Biochemist: The target is a metal-dependent transcriptional regulator from Eubacteriales, possibly just one domain of it: MKLYSSGENYLKAIYILHKERGMVRSVDVATYMGVSKPSVSHAVKTLQECGVIYVDDDHYLHLTEDGRDIAEKLYERYQYFAEHLAGAGVDATVAKEEACKMEHSVSHASFQLLKEQKQNTCPFADSCQLVTESKSSTKEDN

The starting antibody Fv, with its heavy (HC) and light (LC) chains each numbered sequentially, is: VH: EVQLQQSGPELVKPGASVKMSCKASGYTFTNYAINWVKQSHGKSLEWIGRIHLLFDLLFYNQKFKGKATLTVDKSSRTAHMELRSLTSADSALYFCVRFPYSDPDLKDYWGQGTTVTVSS VL: DILLTQSPAILSVSPGERVSFSCRASQSVDTDLHWYQQRTNGSPRLVIKYGSKLASGIPSRFSGSGSGTDFTLSINSVESEDIADYYCQQRKKTEVTFGGGTKLEIK

Modelled complex:
């Protein structure tokens, strides 16, 4: 279990399930992630205490404004890396697994700089098939 | 018991920087965000920002971007705030705080405050 | 973004009187509005959370009401230990904001 994965993966799962269904309970998260009910209960408590979700009187899970902002950033990084890996010819299942690892390993600030580069300065430039033409601008995202 | 212990008062010159600390005890440090609040002599309270330790993400009040830098040392359970380019307007009492979000706990926890005095 | 306006700036009352503190938000905060007490030389202390819920350890003479944009903190029989500054706070948005405060004095 990597230090990045537990809380971030649960928050991302809640975000995805909200997009798909609109109403999310702990059992939906357990099924989606393939984890035990006690594991979900512990994660939900932690996410509540952190202020990124709340649980309503009907036991539905909701993202707070902070939680939505965080989940959107995680999901954006995940999608970017998955699409670029798949575009380079990486198998879809492998691309998703590796994109998840890259998502957790790359800060959002670094990701914004990477995304904004016109010329690909990615460490994988020589081996990366994801070099795309982008508009010319470079910004620091601090 | 939950405690937020802040560093002592600071007397500094205009243009300098100051870095204050907030040491947490009595709870799982990484599970909660740490917020910072400025209280000016006129009693106004202003939220500066927070860091979500679980996600390593920062949120700043736009007014304090470029003035304040929030960091954390998880191994020592200590949050830090650095204020740069100090002016007399920065003379204030600064709190670190853990706001309540979980129903069973229903409490906030405030540090005792760090006084910063900027004198020429 | 969300401006909280507290009124009045000062309340002066006799012991045992009922007092009310007003907080108006520039836009709806639903029930994510909280009240703090700050005694001289002390840190702020939560007294009412989510508009109306009494915080742990706070006397039942304190109560809160309201939702959306208009909120009230009440003390039904003021005691000398209630001398303090009172602030409202919203946490609906990522940017936390506070009202300007109301000072409670005893005549």
């Amino acid at each position: 279990m990597k230090l990045y994965s537990s809380g971030e993966n649960y928050l991302k799962a809640i975000y995805i399930l909200h997009k798909e269904r609109g109403m999310v309970r702990s059992v939906d998260v357990a099924t989606y992630m393939g984890v035990s009910k006690p594991s979900v209960s512990h994660a939900v408590k932690t996410l509540q205490e952190c202020g990124v979700i709340y649980v309503d009187d009907d036991h539905y899970l909701h993202l707070t404004e902070d939680g939505r902002d965080i989940a959107e950033k995680l999901y954006e990084r995940y999608q970017y890396f998955a699409e670029h890996l798949a575009g380079a010819g990486v198998d879809a299942t492998v691309a998703k697994e590796e994109a998840c690892k890259m998502e957790h390993s790359v800060s959002h600030a670094s990701f914004q700089l990477l995304k904004e580069q016109k010329q690909n300065t990615c460490p994988f430039a020589d081996s990366c098939q994801l070099v795309t033409e982008s508009k010319s601008s470079t910004k620091e995202d601090n | 018991e939950v405690q937020l212990q802040q560093s002592g008062p600071e007397l500094v010159k205009p243009g300098a920087s100051v870095k204050m600390s907030c040491k947490a005890s009595g709870y799982t440090f990484t599970n909660y965000a740490i917020n910072w609040v400025k209280q000016s002599h006129g009693k106004s309270l202003e939220w500066i920002g927070r860091i979500h330790l679980l996600f390593d993400l920062l949120f700043y009040n736009q007014k304090f971007k470029g003035k304040a830098t929030l960091t954390v040392d998880k191994s020592s359970r200590t949050a830090h705030m650095e204020l740069r380019s100090l002016t007399s307007a920065d003379s204030a009492l600064y709190f670190c705080v853990r706001f309540p979000y979980s129903d069973p706990d229903l409490k906030d926890y405030w540090g005792q405050g760090t006084t910063v005095t900027v004198s020429s | 973004d969300i401006l909280l306006t507290q009124s009045p700036a000062i309340l002066s009352v006799s012991p045992g009187e009922r007092v009310s503190f007003s907080c108006r938000a520039s836009q709806s905060v639903d029930t994510d509005l909280h009240w703090y007490q700050q005694r001289t030389n002390g840190s702020p202390r939560l007294v009412i959370k989510y508009g109306s819920k009494l915080a742990s350890g706070i006397p039942s003479r304190f109560s809160g009401s309201g939702s959306g944009t208009d909120f009230t903190l009440s003390i039904n029989s003021v005691e000398s230990e209630d001398i303090a500054d009172y602030y409202c706070q919203q946490r609906k948005k990522t940017e936390v904001t506070f009202g300007g405060g109301t000072k409670l004095e005893i005549k």

How does it sit?

Structural biologist: All structures and binding effects here are predictions and may be mistaken. In CDR-H2, HC Phe55 lies against target Gly7, Glu8, Leu11, Cys50, Val52 and Ile70. HC Arg50, HC His52 and CDR-L3 meet the acidic Glu65 and Asp66 on a target helix, while CDR-H1 and CDR-H3 lie around target Glu49.

Biochemist: What does HC His52Glu do?

Structural biologist: His52 hydrogen-bonds to target Asp66 and touches Ile70. Predicted affinity falls sharply, and the variant cannot be placed reliably. A carboxylate beside Asp66 probably brings repulsion in place of the hydrogen bond.

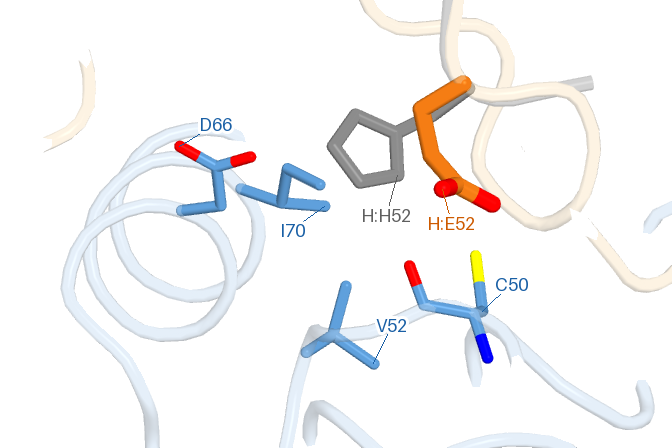
HC His52Glu is overlaid on the template's pose near target Asp66 and Ile70, with the old side chain gray, the new one orange and target residues blue. Each close-up shows one of several predicted models, with close polar atoms joined by dashes; the text counts only contacts that most of the models share.

Biochemist: And HC Tyr32Asn, in CDR-H1?

Structural biologist: Tyr32 rests against target Glu49 and hydrogen-bonds to it. The change is predicted to impair binding. Asparagine only grazes Glu49, apparently too short to replace the ring.

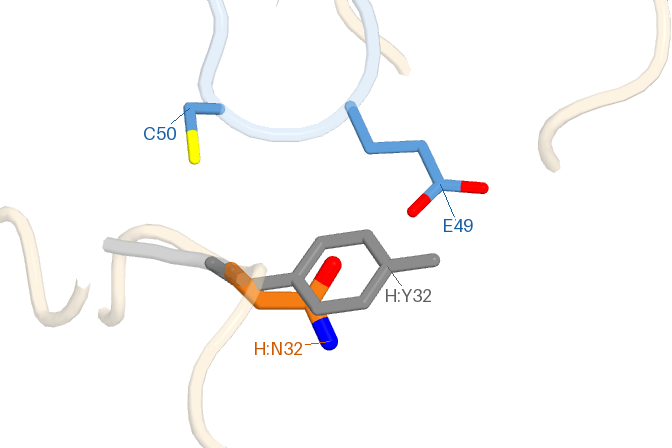
HC Tyr32Asn is shown with target Glu49 and Cys50.

Biochemist: What about HC Tyr101His/LC Lys92Asn?

Structural biologist: Tyr101, in CDR-H3, covers target Gly51, while Lys92 just brushes Glu65. The pair is strongly disfavored by the calculation. No dependable pose emerges, so neither change can be singled out.

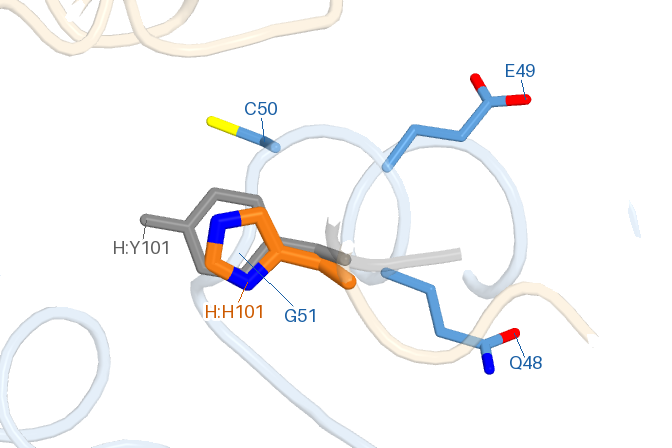
HC Tyr101His is shown with target Gln48, Glu49, Cys50 and Gly51.

Biochemist: How does HC Leu54Met fare?

Structural biologist: Leu54, in CDR-H2, makes only glancing contact with target Gly7, Thr46 and Leu47. Predicted affinity rises, and this becomes the template. Methionine settles against Gly7, perhaps because its longer, flexible chain reaches further.

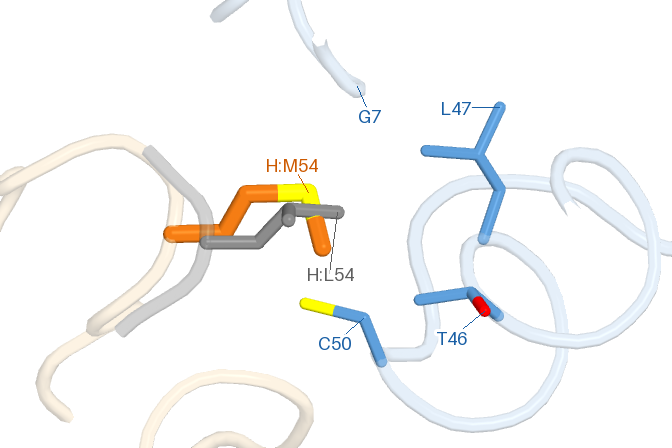
HC Leu54Met is shown with target Gly7, Thr46, Leu47 and Cys50.

Biochemist: Suppose we add HC Ala33Pro/LC Lys93Arg.

Structural biologist: Ala33 hardly reaches target Cys50, and Lys93 forms a salt bridge with Glu65. The pair is predicted to improve binding, and both join the template. Proline sits against Cys50, while arginine keeps the bridge and adds close contact with Glu65. HC Met54 trades Gly7 for Cys50, which HC Tyr101 now also touches. A snugger fit at either site could explain the gain.

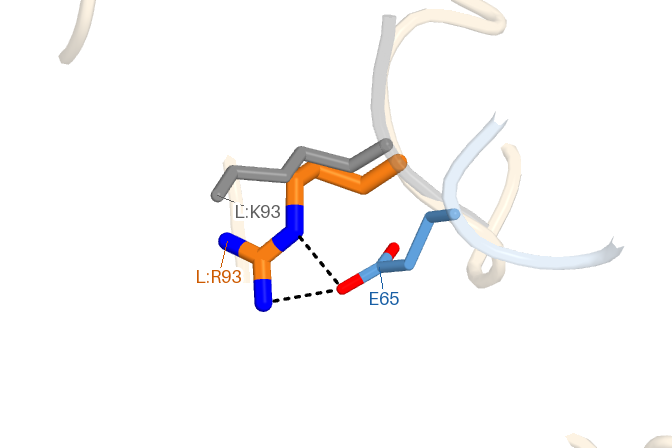
LC Lys93Arg is shown with target Glu65.

Biochemist: What happens with HC Tyr32His?

Structural biologist: This replaces the tyrosine bonded to target Glu49. Predicted affinity is about the same, so the template stays. Histidine loses the hydrogen bond but still leans on Glu49. Together with the asparagine result, that suggests ring contact matters more than the bond.

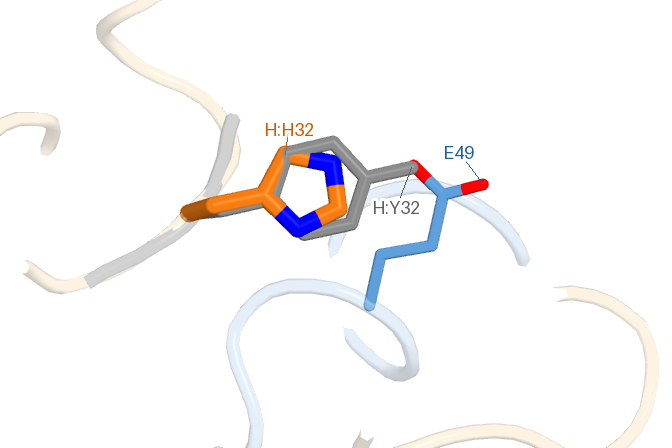
HC Tyr32His is shown with target Glu49.

Biochemist: And HC Arg50Lys/LC Thr94Tyr?

Structural biologist: Arg50 forms a salt bridge with target Asp66. Thr94 hydrogen-bonds to Glu65 and Asp66, and has a backbone bond to Glu65 too. Predicted affinity falls steeply, leaving no trustworthy pose. Lysine may miss arginine's geometry, or tyrosine may be too bulky for threonine's place.

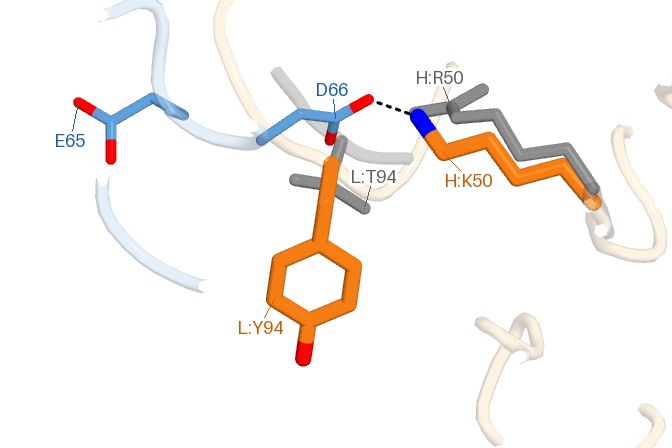
LC Thr94Tyr and HC Arg50Lys are shown with target Glu65 and Asp66.

Biochemist: What comes of HC Tyr101Ser/LC Arg93Glu?

Structural biologist: Tyr101 lies over target Cys50 and Gly51, and Arg93 pairs with Glu65. The calculation disfavors this variant. Serine touches Glu49 instead, glutamate scarcely meets Glu65, and HC Asp103 comes close to the like-charged Glu49. The lost ring and the reversed charge could both contribute.

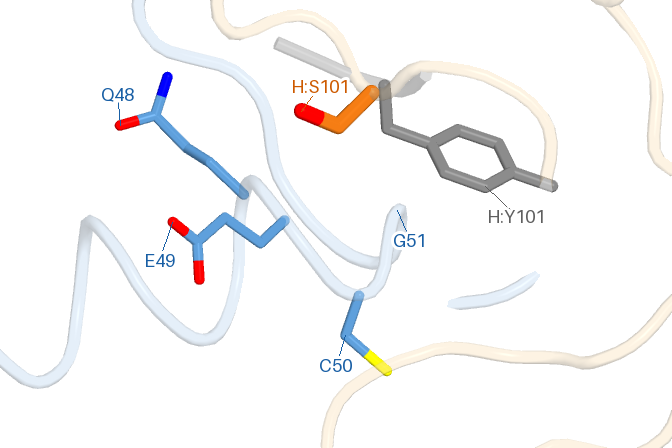
HC Tyr101Ser is shown with target Gln48, Glu49, Cys50 and Gly51.

Biochemist: How about HC Pro33Ile?

Structural biologist: Pro33 sits against target Cys50. The change is predicted to impair binding severely, and the model finds no convincing placement. Since alanine and proline both fit, branched isoleucine may simply be too large.

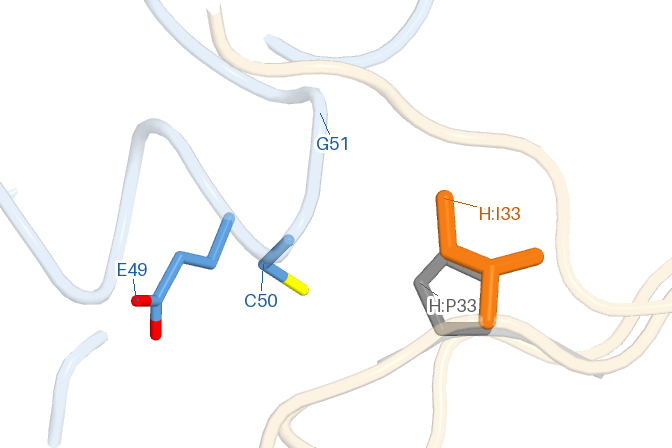
HC Pro33Ile is shown with target Glu49, Cys50 and Gly51.

Biochemist: What does HC His52Leu do?

Structural biologist: It replaces the histidine that bonds to target Asp66 and touches Ile70. The calculation strongly disfavors it. Leucine contacts Cys50 instead, and HC Phe59 loses Ile70. Neither leucine nor a charged glutamate can donate a side-chain hydrogen bond to Asp66, which may explain both results.

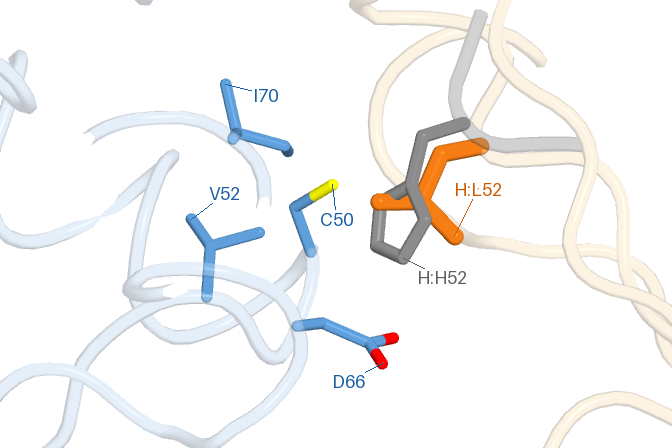
HC His52Leu is shown with target Cys50, Val52, Asp66 and Ile70.

Biochemist: And HC Tyr101Phe/LC Thr94Ile?

Structural biologist: Tyr101 covers target Cys50 and Gly51, while Thr94 bonds to Glu65 and Asp66. Predicted affinity falls a long way, and the pose becomes uncertain. Each change removes a hydroxyl. Threonine's hydrogen bonds make it the likelier cause, but it is never changed alone.

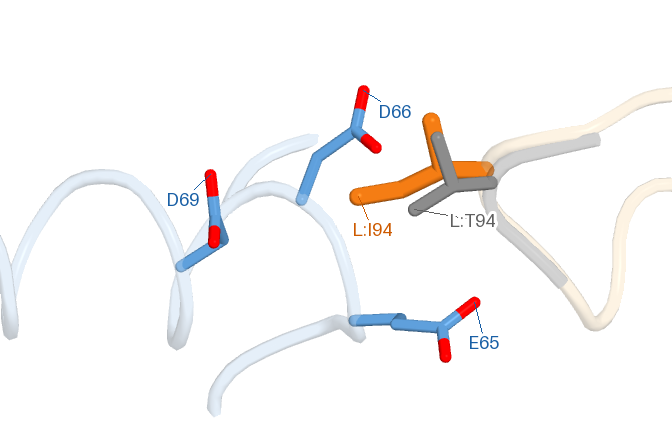
LC Thr94Ile is overlaid on the template's pose near target Glu65, Asp66 and Asp69.

Biochemist: What about HC Arg50Tyr/LC Arg93Tyr?

Structural biologist: These arginines form salt bridges with target Asp66 and Glu65, respectively. The pair is predicted to impair binding greatly, with no reliable docking. Removing both positive charges probably leaves the acidic patch poorly matched.

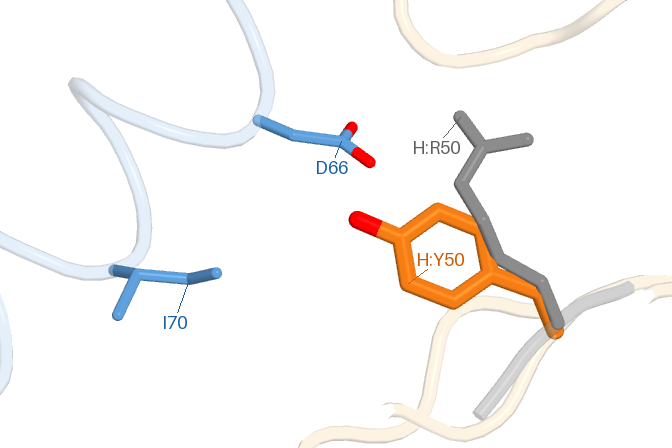
HC Arg50Tyr is overlaid on the template's pose near target Asp66 and Ile70.

Biochemist: How does HC Leu57Val/Ser102Gly fare?

Structural biologist: In the template, Leu57 touches target Ile70 and Lys73, and Ser102 touches Gln48. The calculation favors the pair, and both are carried forward. Valine keeps Ile70, while glycine only skims Gln48. HC Phe55 regains Gly7 and HC Leu106 meets Glu49. Smaller side chains may let the loops settle, though the contacts do not clearly explain the gain.

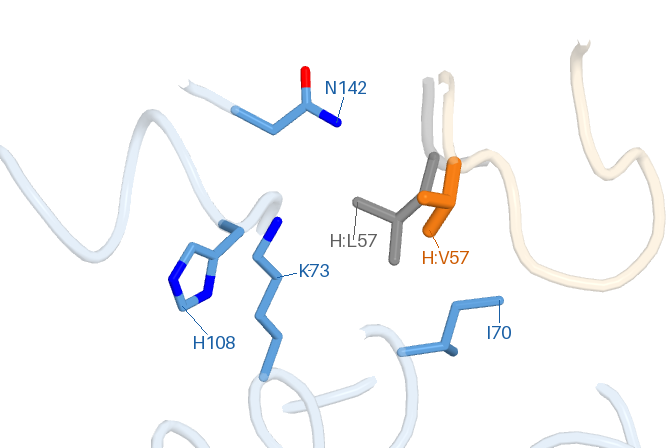
HC Leu57Val is shown with target Ile70, Lys73, His108 and Asn142.

Biochemist: And HC Leu53Met/Lys107Pro?

Structural biologist: Neither Leu53, in CDR-H2, nor Lys107, in CDR-H3, has a lasting target contact. Predicted affinity is essentially unchanged, and the template stays. The replacements also stay clear of the target, which probably explains the indifference.

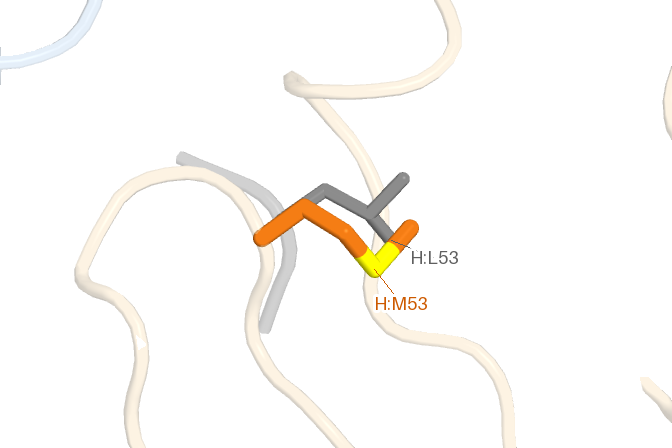
HC Leu53Met is shown, with no target residue near enough to draw.

Biochemist: Which design is best overall?

Structural biologist: The one carrying HC Ala33Pro/Leu54Met/Leu57Val/Ser102Gly and LC Lys93Arg. Its predicted binding is far better than the start's, and its interface is modelled with confidence: VH: EVQLQQSGPELVKPGASVKMSCKASGYTFTNYPINWVKQSHGKSLEWIGRIHLMFDVLFYNQKFKGKATLTVDKSSRTAHMELRSLTSADSALYFCVRFPYGDPDLKDYWGQGTTVTVSS VL: DILLTQSPAILSVSPGERVSFSCRASQSVDTDLHWYQQRTNGSPRLVIKYGSKLASGIPSRFSGSGSGTDFTLSINSVESEDIADYYCQQRKRTEVTFGGGTKLEIK

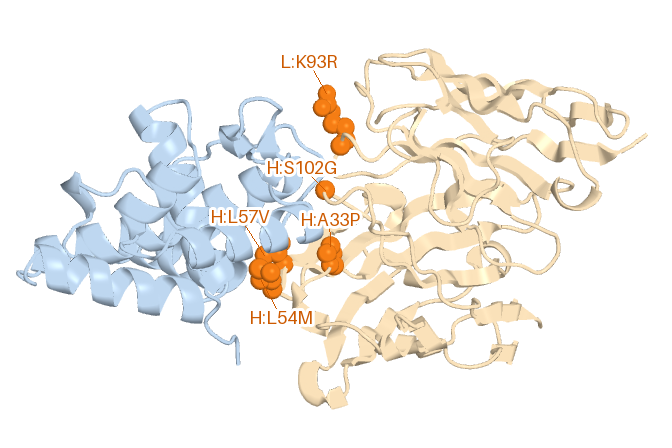
The final complex shows the target in pale blue, the binder in pale orange and the side chains that differ from the start as orange spheres.

Biochemist: So what does this target want from a binder?

Structural biologist: The predictions favor hydrogen-bond donors and positive charge facing target Glu65 and Asp66. The clearest case is histidine at HC 52. Arginine at HC 50 and LC 93 and threonine at LC 94 also look suitable, though that evidence comes from paired changes, and Arg93 touches Glu65 without a steady salt bridge in the final model.

Around target Glu49, Cys50 and Gly51, they favor a ring at HC 32, a compact residue at HC 33 and, less certainly, tyrosine at HC 101. HC Phe55 and Phe59, never varied, cover target Ile70 and its surroundings. Methionine is favored at HC 54, as is the combination of valine at HC 57 and glycine at HC 102.

The predictions argue against acidic or purely hydrophobic replacements for the polar residues facing Glu65 and Asp66, branched bulk at HC 33, and a short side chain at HC 32.